The starting design was a helical minibinder modelled against a phosphoribosyltransferase domain-containing protein, which it touched mainly through helices 1 and 3.

Target sequence: MERAFTDRAEAGRALASLLGAYAHRSDVVVLALPRGGVPVGFEVARMLGAPLDVLVVRKLGVPWQPELAMGAIASGGALYIDDELVREIGLPQAAFDRVLASERAELERREQSYHAQHRAPVEIERRIAIVVDDGVATGASMKAAVRALRTRQPAKIVAALPVAPPGAAKTLEEDVDEFVCALTPANFHAVGQFYADFSETTDDDVRALLAQAGPRGTI

Starting binder: SDEIRRFAVFLFRKLREAFGRGYKNADDFVDDVMKEAKEKGFTNVDEDIIREAYFFMKEIKEE

Predicted starting complex, target first:
Amino acid sequence: MERAFTDRAEAGRALASLLGAYAHRSDVVVLALPRGGVPVGFEVARMLGAPLDVLVVRKLGVPWQPELAMGAIASGGALYIDDELVREIGLPQAAFDRVLASERAELERREQSYHAQHRAPVEIERRIAIVVDDGVATGASMKAAVRALRTRQPAKIVAALPVAPPGAAKTLEEDVDEFVCALTPANFHAVGQFYADFSETTDDDVRALLAQAGPRGTI
Amino acid sequence: SDEIRRFAVFLFRKLREAFGRGYKNADDFVDDVMKEAKEKGFTNVDEDIIREAYFFMKEIKEE
């Protein structure tokens, strides 16, 4: 199978062509999951005329078994807790607090590393939040992100992805208001399979793209 | 998975018991957990995960 996209920028332009209903609106924001989602989100934001920001998300995983997430945190103090899992495990409060404190510290470090001095946060409350990544495999990371983001009270959450497996819409349907995807290949094994260039997006790449978006995130 | 979730519940129960009674070292805890996990039908149990869990909870108790 040939690659569907040359790189993340091309994928973002393809994705943006499906988002025309959101173009040039004052109530839309584009939130990119770092790092790979940022080049995608940059092109989406540019083509829609919407602000761009990163959405830093950390899962609250059991330290020795991180695939088992007790919740998630995200930019702006967002906190989602899977209360049923936490109760079922019987995790001591001190253990939960330690995990939460560790993940909050890392989230804050990551946010500070991405933004230029004096940049104002993009407003999320009562906005249409278009959440982007370079693709999803299981949807677990996107699900954690949108569940945390919901606690920030956006008017609408749109998950927008260049590539995802055929079942991704179903996986996310209870968590997002709309799912938009450019390519849903039947033979999906990994996100990078569909990119000719899937090299690592660096912190410097993220900073450069956010700097081009300016103080309010507009390009 | 469902087995991963059930093992997490089982392991946290063992940790609560251990730090209520006090195990002398991680090796004794791992041996006890491996034995009971086998008796309860858990498969693919990783001793390293159990050991990491022990030391994580030890740090919590010592705070």

The binder's Leu11, Phe12, Leu15, Ile49, Ala53 and Phe56 gathered around Trp64, on a loop of the target. Phe12 also reached a hydrophobic patch made of the target's Val62, Ile89 and Leu91. Salt bridges joined binder Arg5 to target Glu88, and binder Glu59 and Glu63 to target Arg98. All structures here were computer models, and the effects on binding were predicted from them rather than measured.

## Mutant 1

Following Phe12Tyr, Ala53Gly and Phe56Glu, the binder was predicted to bind far less tightly than the starting design, which remained the running best. All three original side chains had rested against target Trp64. Stripping hydrophobic surface from around that ring may have hurt, but the mutant could not be placed reliably on the target, so its contacts were unknown.

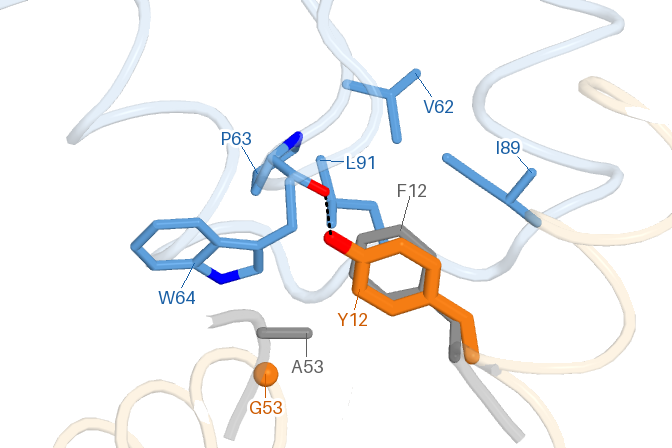
Phe12Tyr and Ala53Gly, with old side chains in gray, new in orange, and target Val62, Pro63, Trp64, Ile89 and Leu91 in blue. These views use one predicted model apiece and draw its polar contacts as dashes; the text goes by what most predictions agree on, which may be fewer bonds.

## Mutant 2

Put simply, Phe12Tyr, Arg16Ser and Ala53Phe made the modelled binder stick less tightly. Tyr12 gained a hydrogen bond to the backbone of target Gly90 but left target Val62 and Trp64, while Phe53 stayed against Trp64. Ser16, presumably too short, lost the arginine's hydrogen bonds to the target backbone at Ile89 and Gly90.

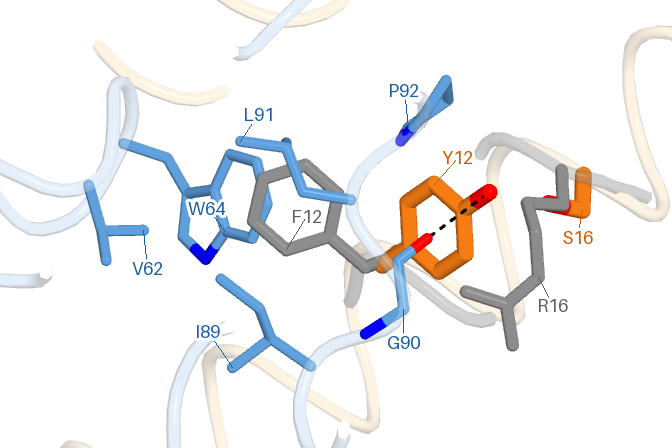
Phe12Tyr and Arg16Ser, with target Val62, Trp64, Ile89 and Gly90.

## Mutant 3

When Ala8Val, Lys61Phe and Glu63Gln were introduced, predicted binding improved, and this became the running best. On helix 1, Ala8 had only grazed target Gln65, Leu68 and Ile89, whereas the larger valine packed against all three and Val62. Phe61 brushed target Pro92, and Gln63 gave up the salt bridge to target Arg98. Filling space at position 8 was a plausible benefit, though it was not tested alone.

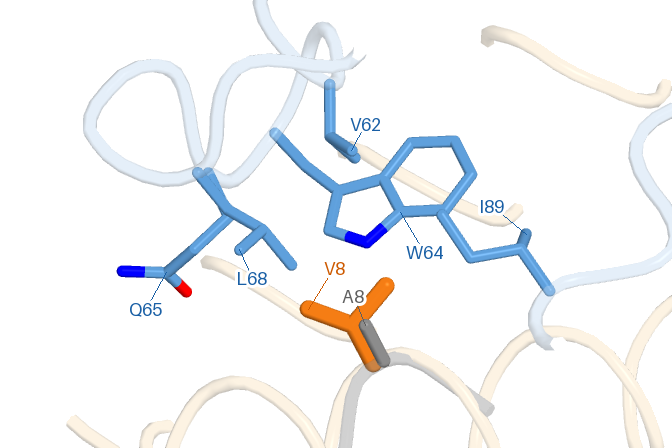
Ala8Val, with target Val62, Gln65, Leu68 and Ile89.

## Mutant 4

The computed effect of Asp2Glu, Phe19Tyr and Ala53Gly was weaker binding. Positions 2 and 19 made no lasting contact before or after. Without alanine's methyl group, Gly53 scarcely reached target Trp64, and binder Glu52 also lost contact with that ring. Glycine can loosen a helix too, but its share of the predicted loss was uncertain.

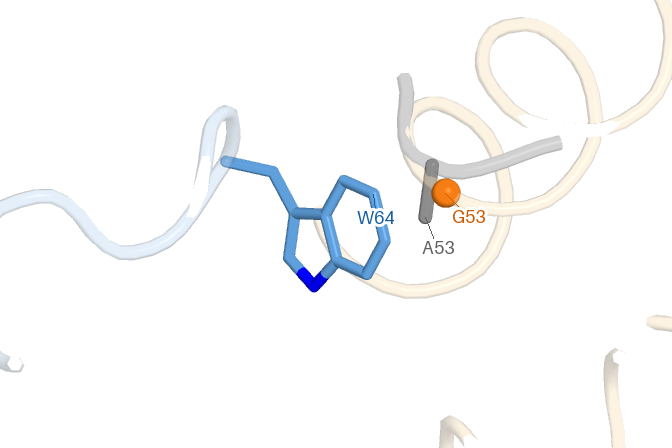
Ala53Gly, with target Trp64.

## Mutant 5

With Val9Arg, Phe12Gln and Met57Leu in place, computed binding was weaker than for the running best. Arg9 kept target Glu88 but lost Ile89, and Gln12 lost target Trp64 and Pro92. Leu57 preserved the methionine's contacts. A polar amide at position 12 probably suited this hydrophobic surface less well than an aromatic ring.

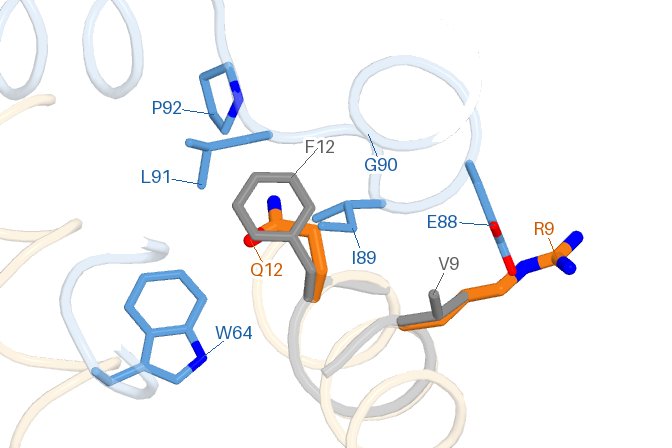
Phe12Gln and Val9Arg, with target Trp64, Glu88, Ile89 and Pro92.

## Mutant 6

Once Val8Trp, Glu52Phe and Phe56Met were made, the binder was expected to bind far worse, and no trustworthy bound arrangement emerged. Val8 had nestled among target Val62, Gln65, Leu68 and Ile89, where tryptophan may have been too bulky. The other replacements both altered neighbours of target Trp64 and could also have contributed.

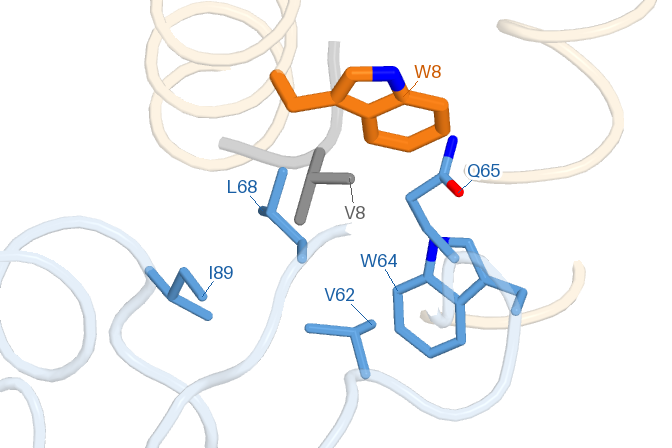
Val8Trp, with target Val62, Gln65, Leu68 and Ile89.

## Mutant 7

Following Arg16Leu, Glu59Ala and Ile60Trp, the binder was predicted to bind far less tightly. Its position on the target was uncertain, leaving only chemical clues. Leucine's side chain could not reproduce the hydrogen bond to target Ile89, nor alanine the salt bridge to target Arg98. Tryptophan may have crowded target Ala94, Ala95 and Arg98, where Ile60 had rested.

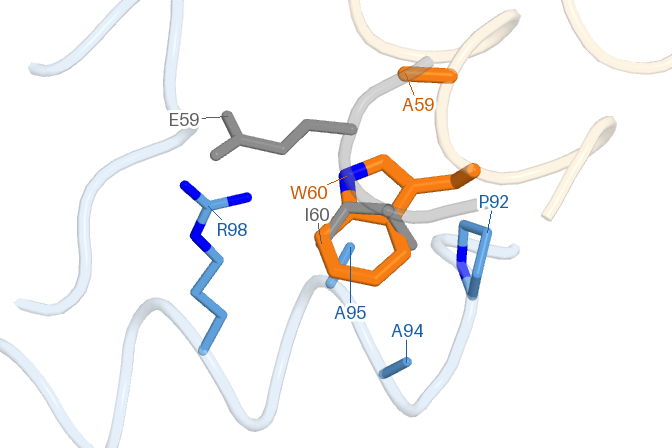
Ile60Trp and Glu59Ala, with target Ala94, Ala95 and Arg98.

## Mutant 8

Ile4Leu, Phe12Tyr and Phe56Glu made the modelled binder stick more tightly, and all three entered the running best. Leu4 extended its packing from target Gln65 to Glu67 and Leu68. Tyr12 lay against target Val62, Ile89 and Leu91 and hydrogen-bonded to the backbone of Pro63, combining a hydrophobic ring with a polar anchor. Binder Arg5 gained a salt bridge to target Asp82, and binder Arg16 a hydrogen bond to the backbone of target Glu88. These gains apparently outweighed losing the broad packing of Phe56, whose successor only skimmed target Trp64.

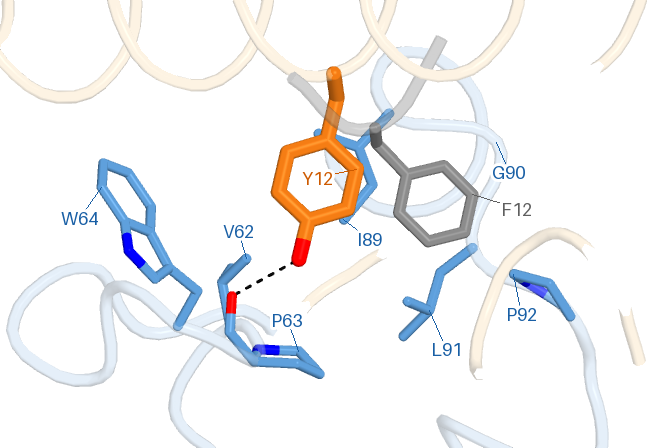
Phe12Tyr, with target Val62, Pro63, Ile89 and Leu91.

## Mutant 9

When Arg5Gln, Arg16Lys and Glu52Asp were introduced, predicted binding was greatly weakened, with no dependable model of the complex. Arg5 had paired with target Asp82 and Glu88, salt bridges that neutral glutamine could not form. Lys16 kept its charge but may have been less able to hydrogen-bond to the target backbone at both Glu88 and Ile89. Glu52 had made only marginal contact.

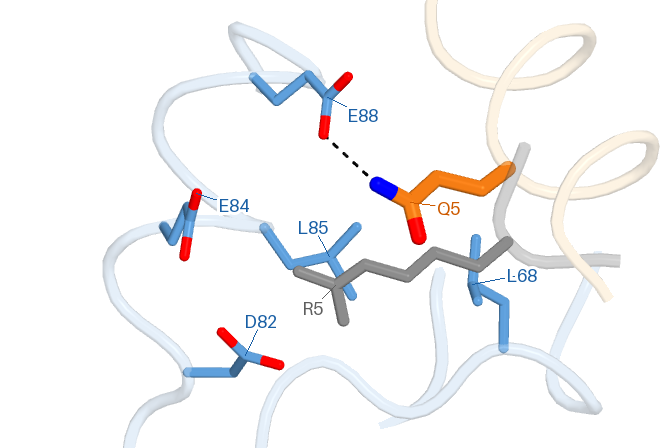
Arg5Gln, with target Leu68, Asp82, Leu85 and Glu88.

## Mutant 10

The expected effect of Tyr12Phe, Leu15Phe and Phe42Leu was neither stronger nor weaker binding, so the running best stood. Phe12 held on to target Val62 and Ile89 but lost Leu91 and the hydrogen bond to Pro63. Positions 15 and 42 had no consistent contact in either design. This suggested that the tyrosine hydroxyl was dispensable, unless the other replacements compensated.

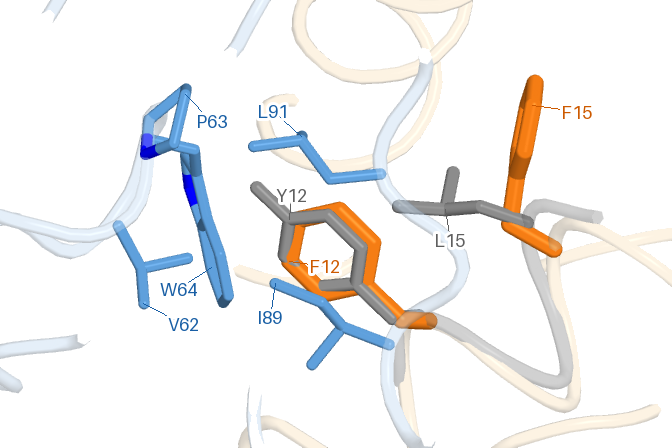
Tyr12Phe and Leu15Phe, with target Val62, Pro63, Trp64 and Ile89.

## Mutant 11

With Val9Thr, Phe61His and Gln63Ile in place, computed binding was far weaker than for the running best. Thr9 shifted from target Glu88 to Ile89, His61 lost target Pro92, and Ile63 lost a faint contact with target Arg98. Binder Tyr12 and Arg16 also lost hydrogen bonds to the target backbone at Pro63 and Glu88, respectively. Making two hydrophobic contact residues more polar may have changed how the binder sat.

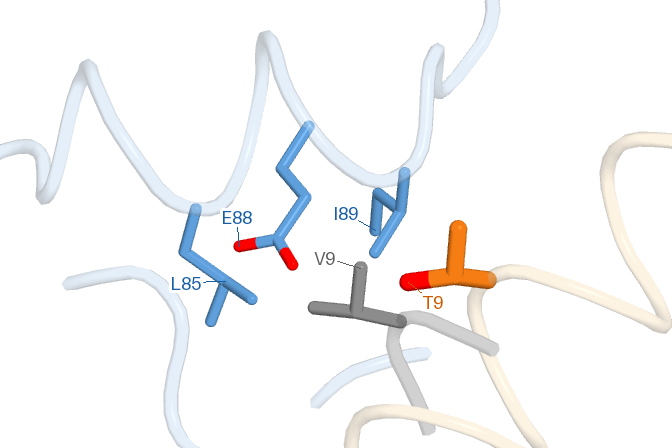
Val9Thr, with target Leu85, Glu88 and Ile89.

## Mutant 12

Once Arg5Lys, Leu11Val and Ile60Leu were made, the binder was predicted to bind about equally well, and they were not kept. Lys5 retained the salt bridge to target Glu88, though not Asp82. Val11 still met target Trp64, and Leu60 kept target Pro63 and Ala95 while losing Pro92. Conserving charge and hydrophobic character seemed to preserve enough of the interface.

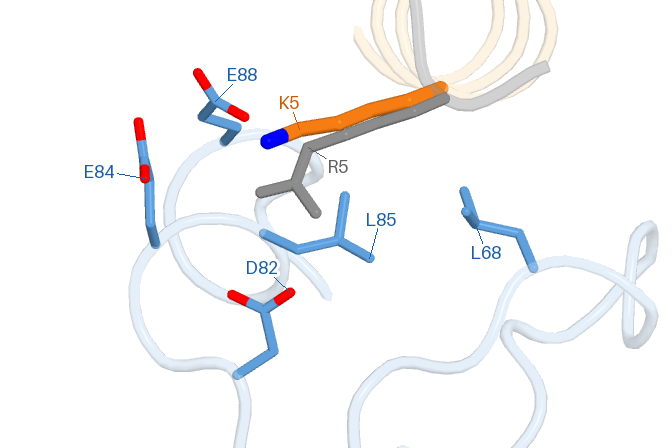
Arg5Lys, with target Leu68, Asp82, Leu85 and Glu88.

## Mutant 13

Following Ala53Gly, Tyr54Phe and Ile60Asp, the binder was expected to bind more tightly, and it became the running best. Asp60 stayed against target Ala95 and traded packing on Pro63 and Pro92 for a salt bridge to target Arg98, a plausible source of the gain. Phe54, like the tyrosine, stayed off the interface. Gly53 hardly touched target Trp64, but the backbone of binder Ile49 now hydrogen-bonded to that residue, and binder Leu15 packed against it again.

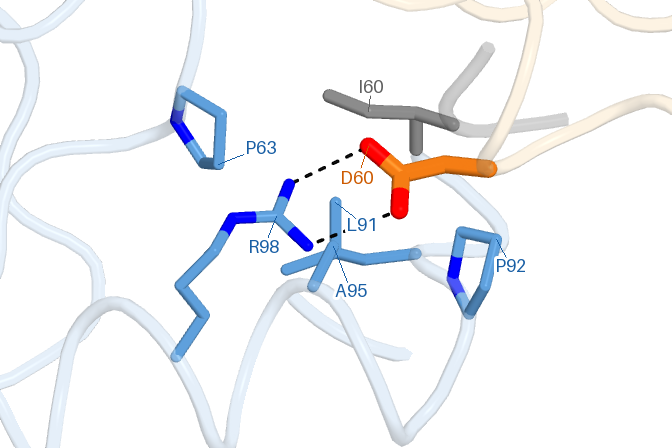
Ile60Asp, with target Pro63, Pro92, Ala95 and Arg98.

## Mutant 14

Put simply, Tyr12Trp, Ile50His and Glu56Lys made the modelled binder stick far less tightly. Trp12 still covered the hydrophobic patch, hydrogen-bonding to target Gln65 instead of Pro63. His50 and Lys56 both lost touch with target Trp64, which also lost its hydrogen bond to binder Ile49. A looser hold on Trp64 may have been the cost.

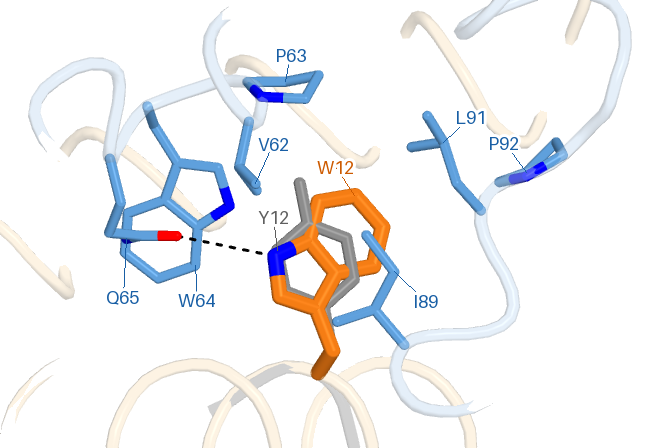
Tyr12Trp, with target Val62, Pro63, Gln65, Ile89 and Leu91.

## Mutant 15

When Leu4His, Leu15Arg and Gly53Met were introduced, predicted binding was much weakened. His4 added a hydrogen bond to target Gln65, and Met53 packed against target Trp64. However, Trp64 lost its contacts with binder positions 11 and 15 and its hydrogen bond to binder Ile49. Charge at 15 or bulk at 53 could have disturbed the pocket around the ring.

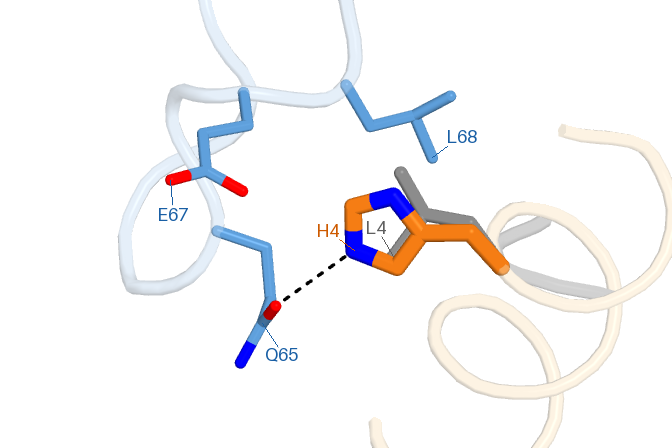
Leu4His, with target Gln65, Glu67 and Leu68.

## Mutant 16

The predicted effect of Asp31Ala, Val45Ala and Asp60Ile was weaker binding. Ile60 packed against target Pro92 and Ala95 but could not form the salt bridge to Arg98. This reversal supported the value of an acid at 60, although positions 31 and 45, both off the interface, might have acted through the binder's fold.

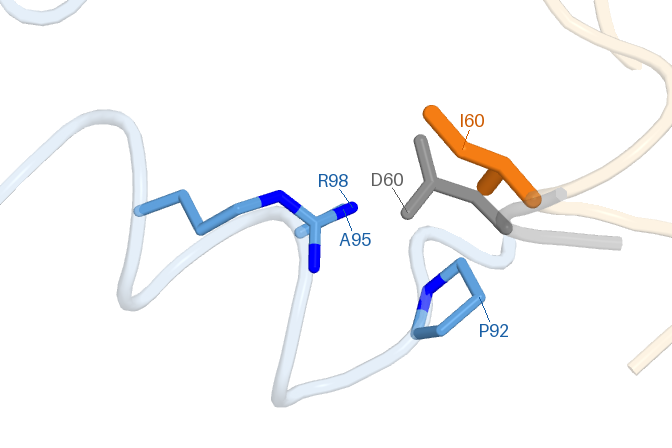
Asp60Ile, with target Pro92, Ala95 and Arg98.

## Mutant 17

With Leu11Arg, Gly53Met and Glu56His in place, computed binding was far weaker than for the running best. Arg11 replaced leucine's packing on target Trp64 and Gln65 with hydrogen bonds, while Met53 and His56 lay against Trp64. Binder Leu4 and Arg5 both lost target Leu68. The new hydrogen bonds perhaps failed to repay the lost packing and the cost of putting a charge in hydrophobic surroundings.

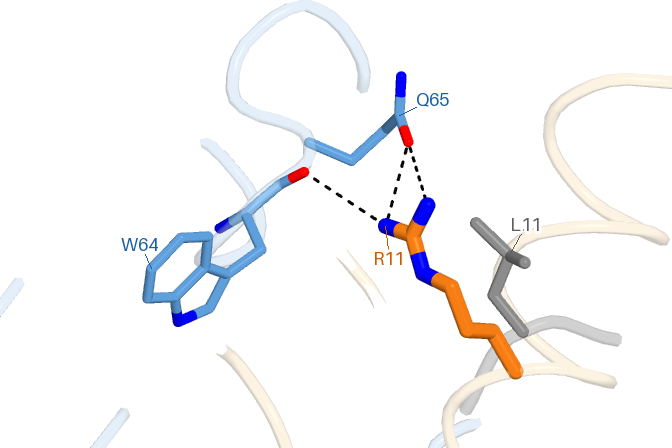
Leu11Arg, with target Trp64 and Gln65.

## The final design and what the target wanted

Mutant 13 was the best overall, and was predicted to bind far better than the starting design. It carried Ile4Leu, Ala8Val, Phe12Tyr, Ala53Gly, Tyr54Phe, Phe56Glu, Ile60Asp, Lys61Phe and Glu63Gln. These included all three replacements that had fared so badly in mutant 1, showing how much their effect depended on the surrounding sequence.

Final binder: SDELRRFVVFLYRKLREAFGRGYKNADDFVDDVMKEAKEKGFTNVDEDIIREGFFEMKEDFEQ

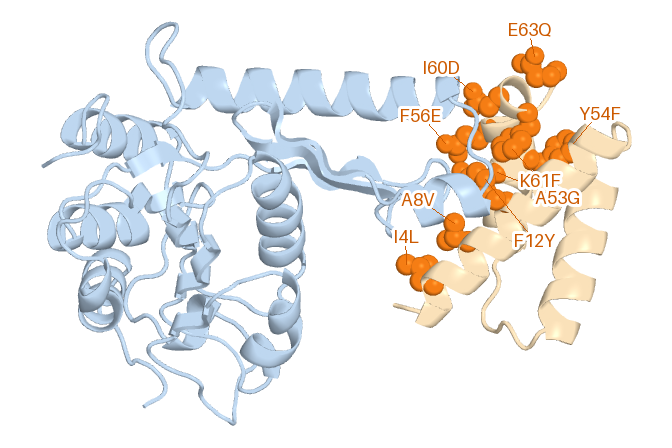
The final complex, with the target in pale blue, the binder in pale orange, and side chains that differ from the start as orange spheres.

The predictions favored a largely hydrophobic pocket for target Trp64, lined by binder Leu11, Leu15, Phe29 and Met57, with Glu56 alongside and a backbone hydrogen bond from Ile49. They favored tyrosine or phenylalanine at 12 against target Val62 and Ile89, modest aliphatic side chains at 4, 8 and 9, and phenylalanine at 61 against target Pro92. The preferred polar contacts were a positive charge at 5 for target Glu88, arginine at 16 for the target backbone at Ile89, and aspartate at 60 for target Arg98.

The predictions argued against great bulk at 8, 53 or 60, arginine at 11 or 15, polar side chains at 9, and loss of the charge at 5. Each warning remained an inference, because no replacement was tested alone.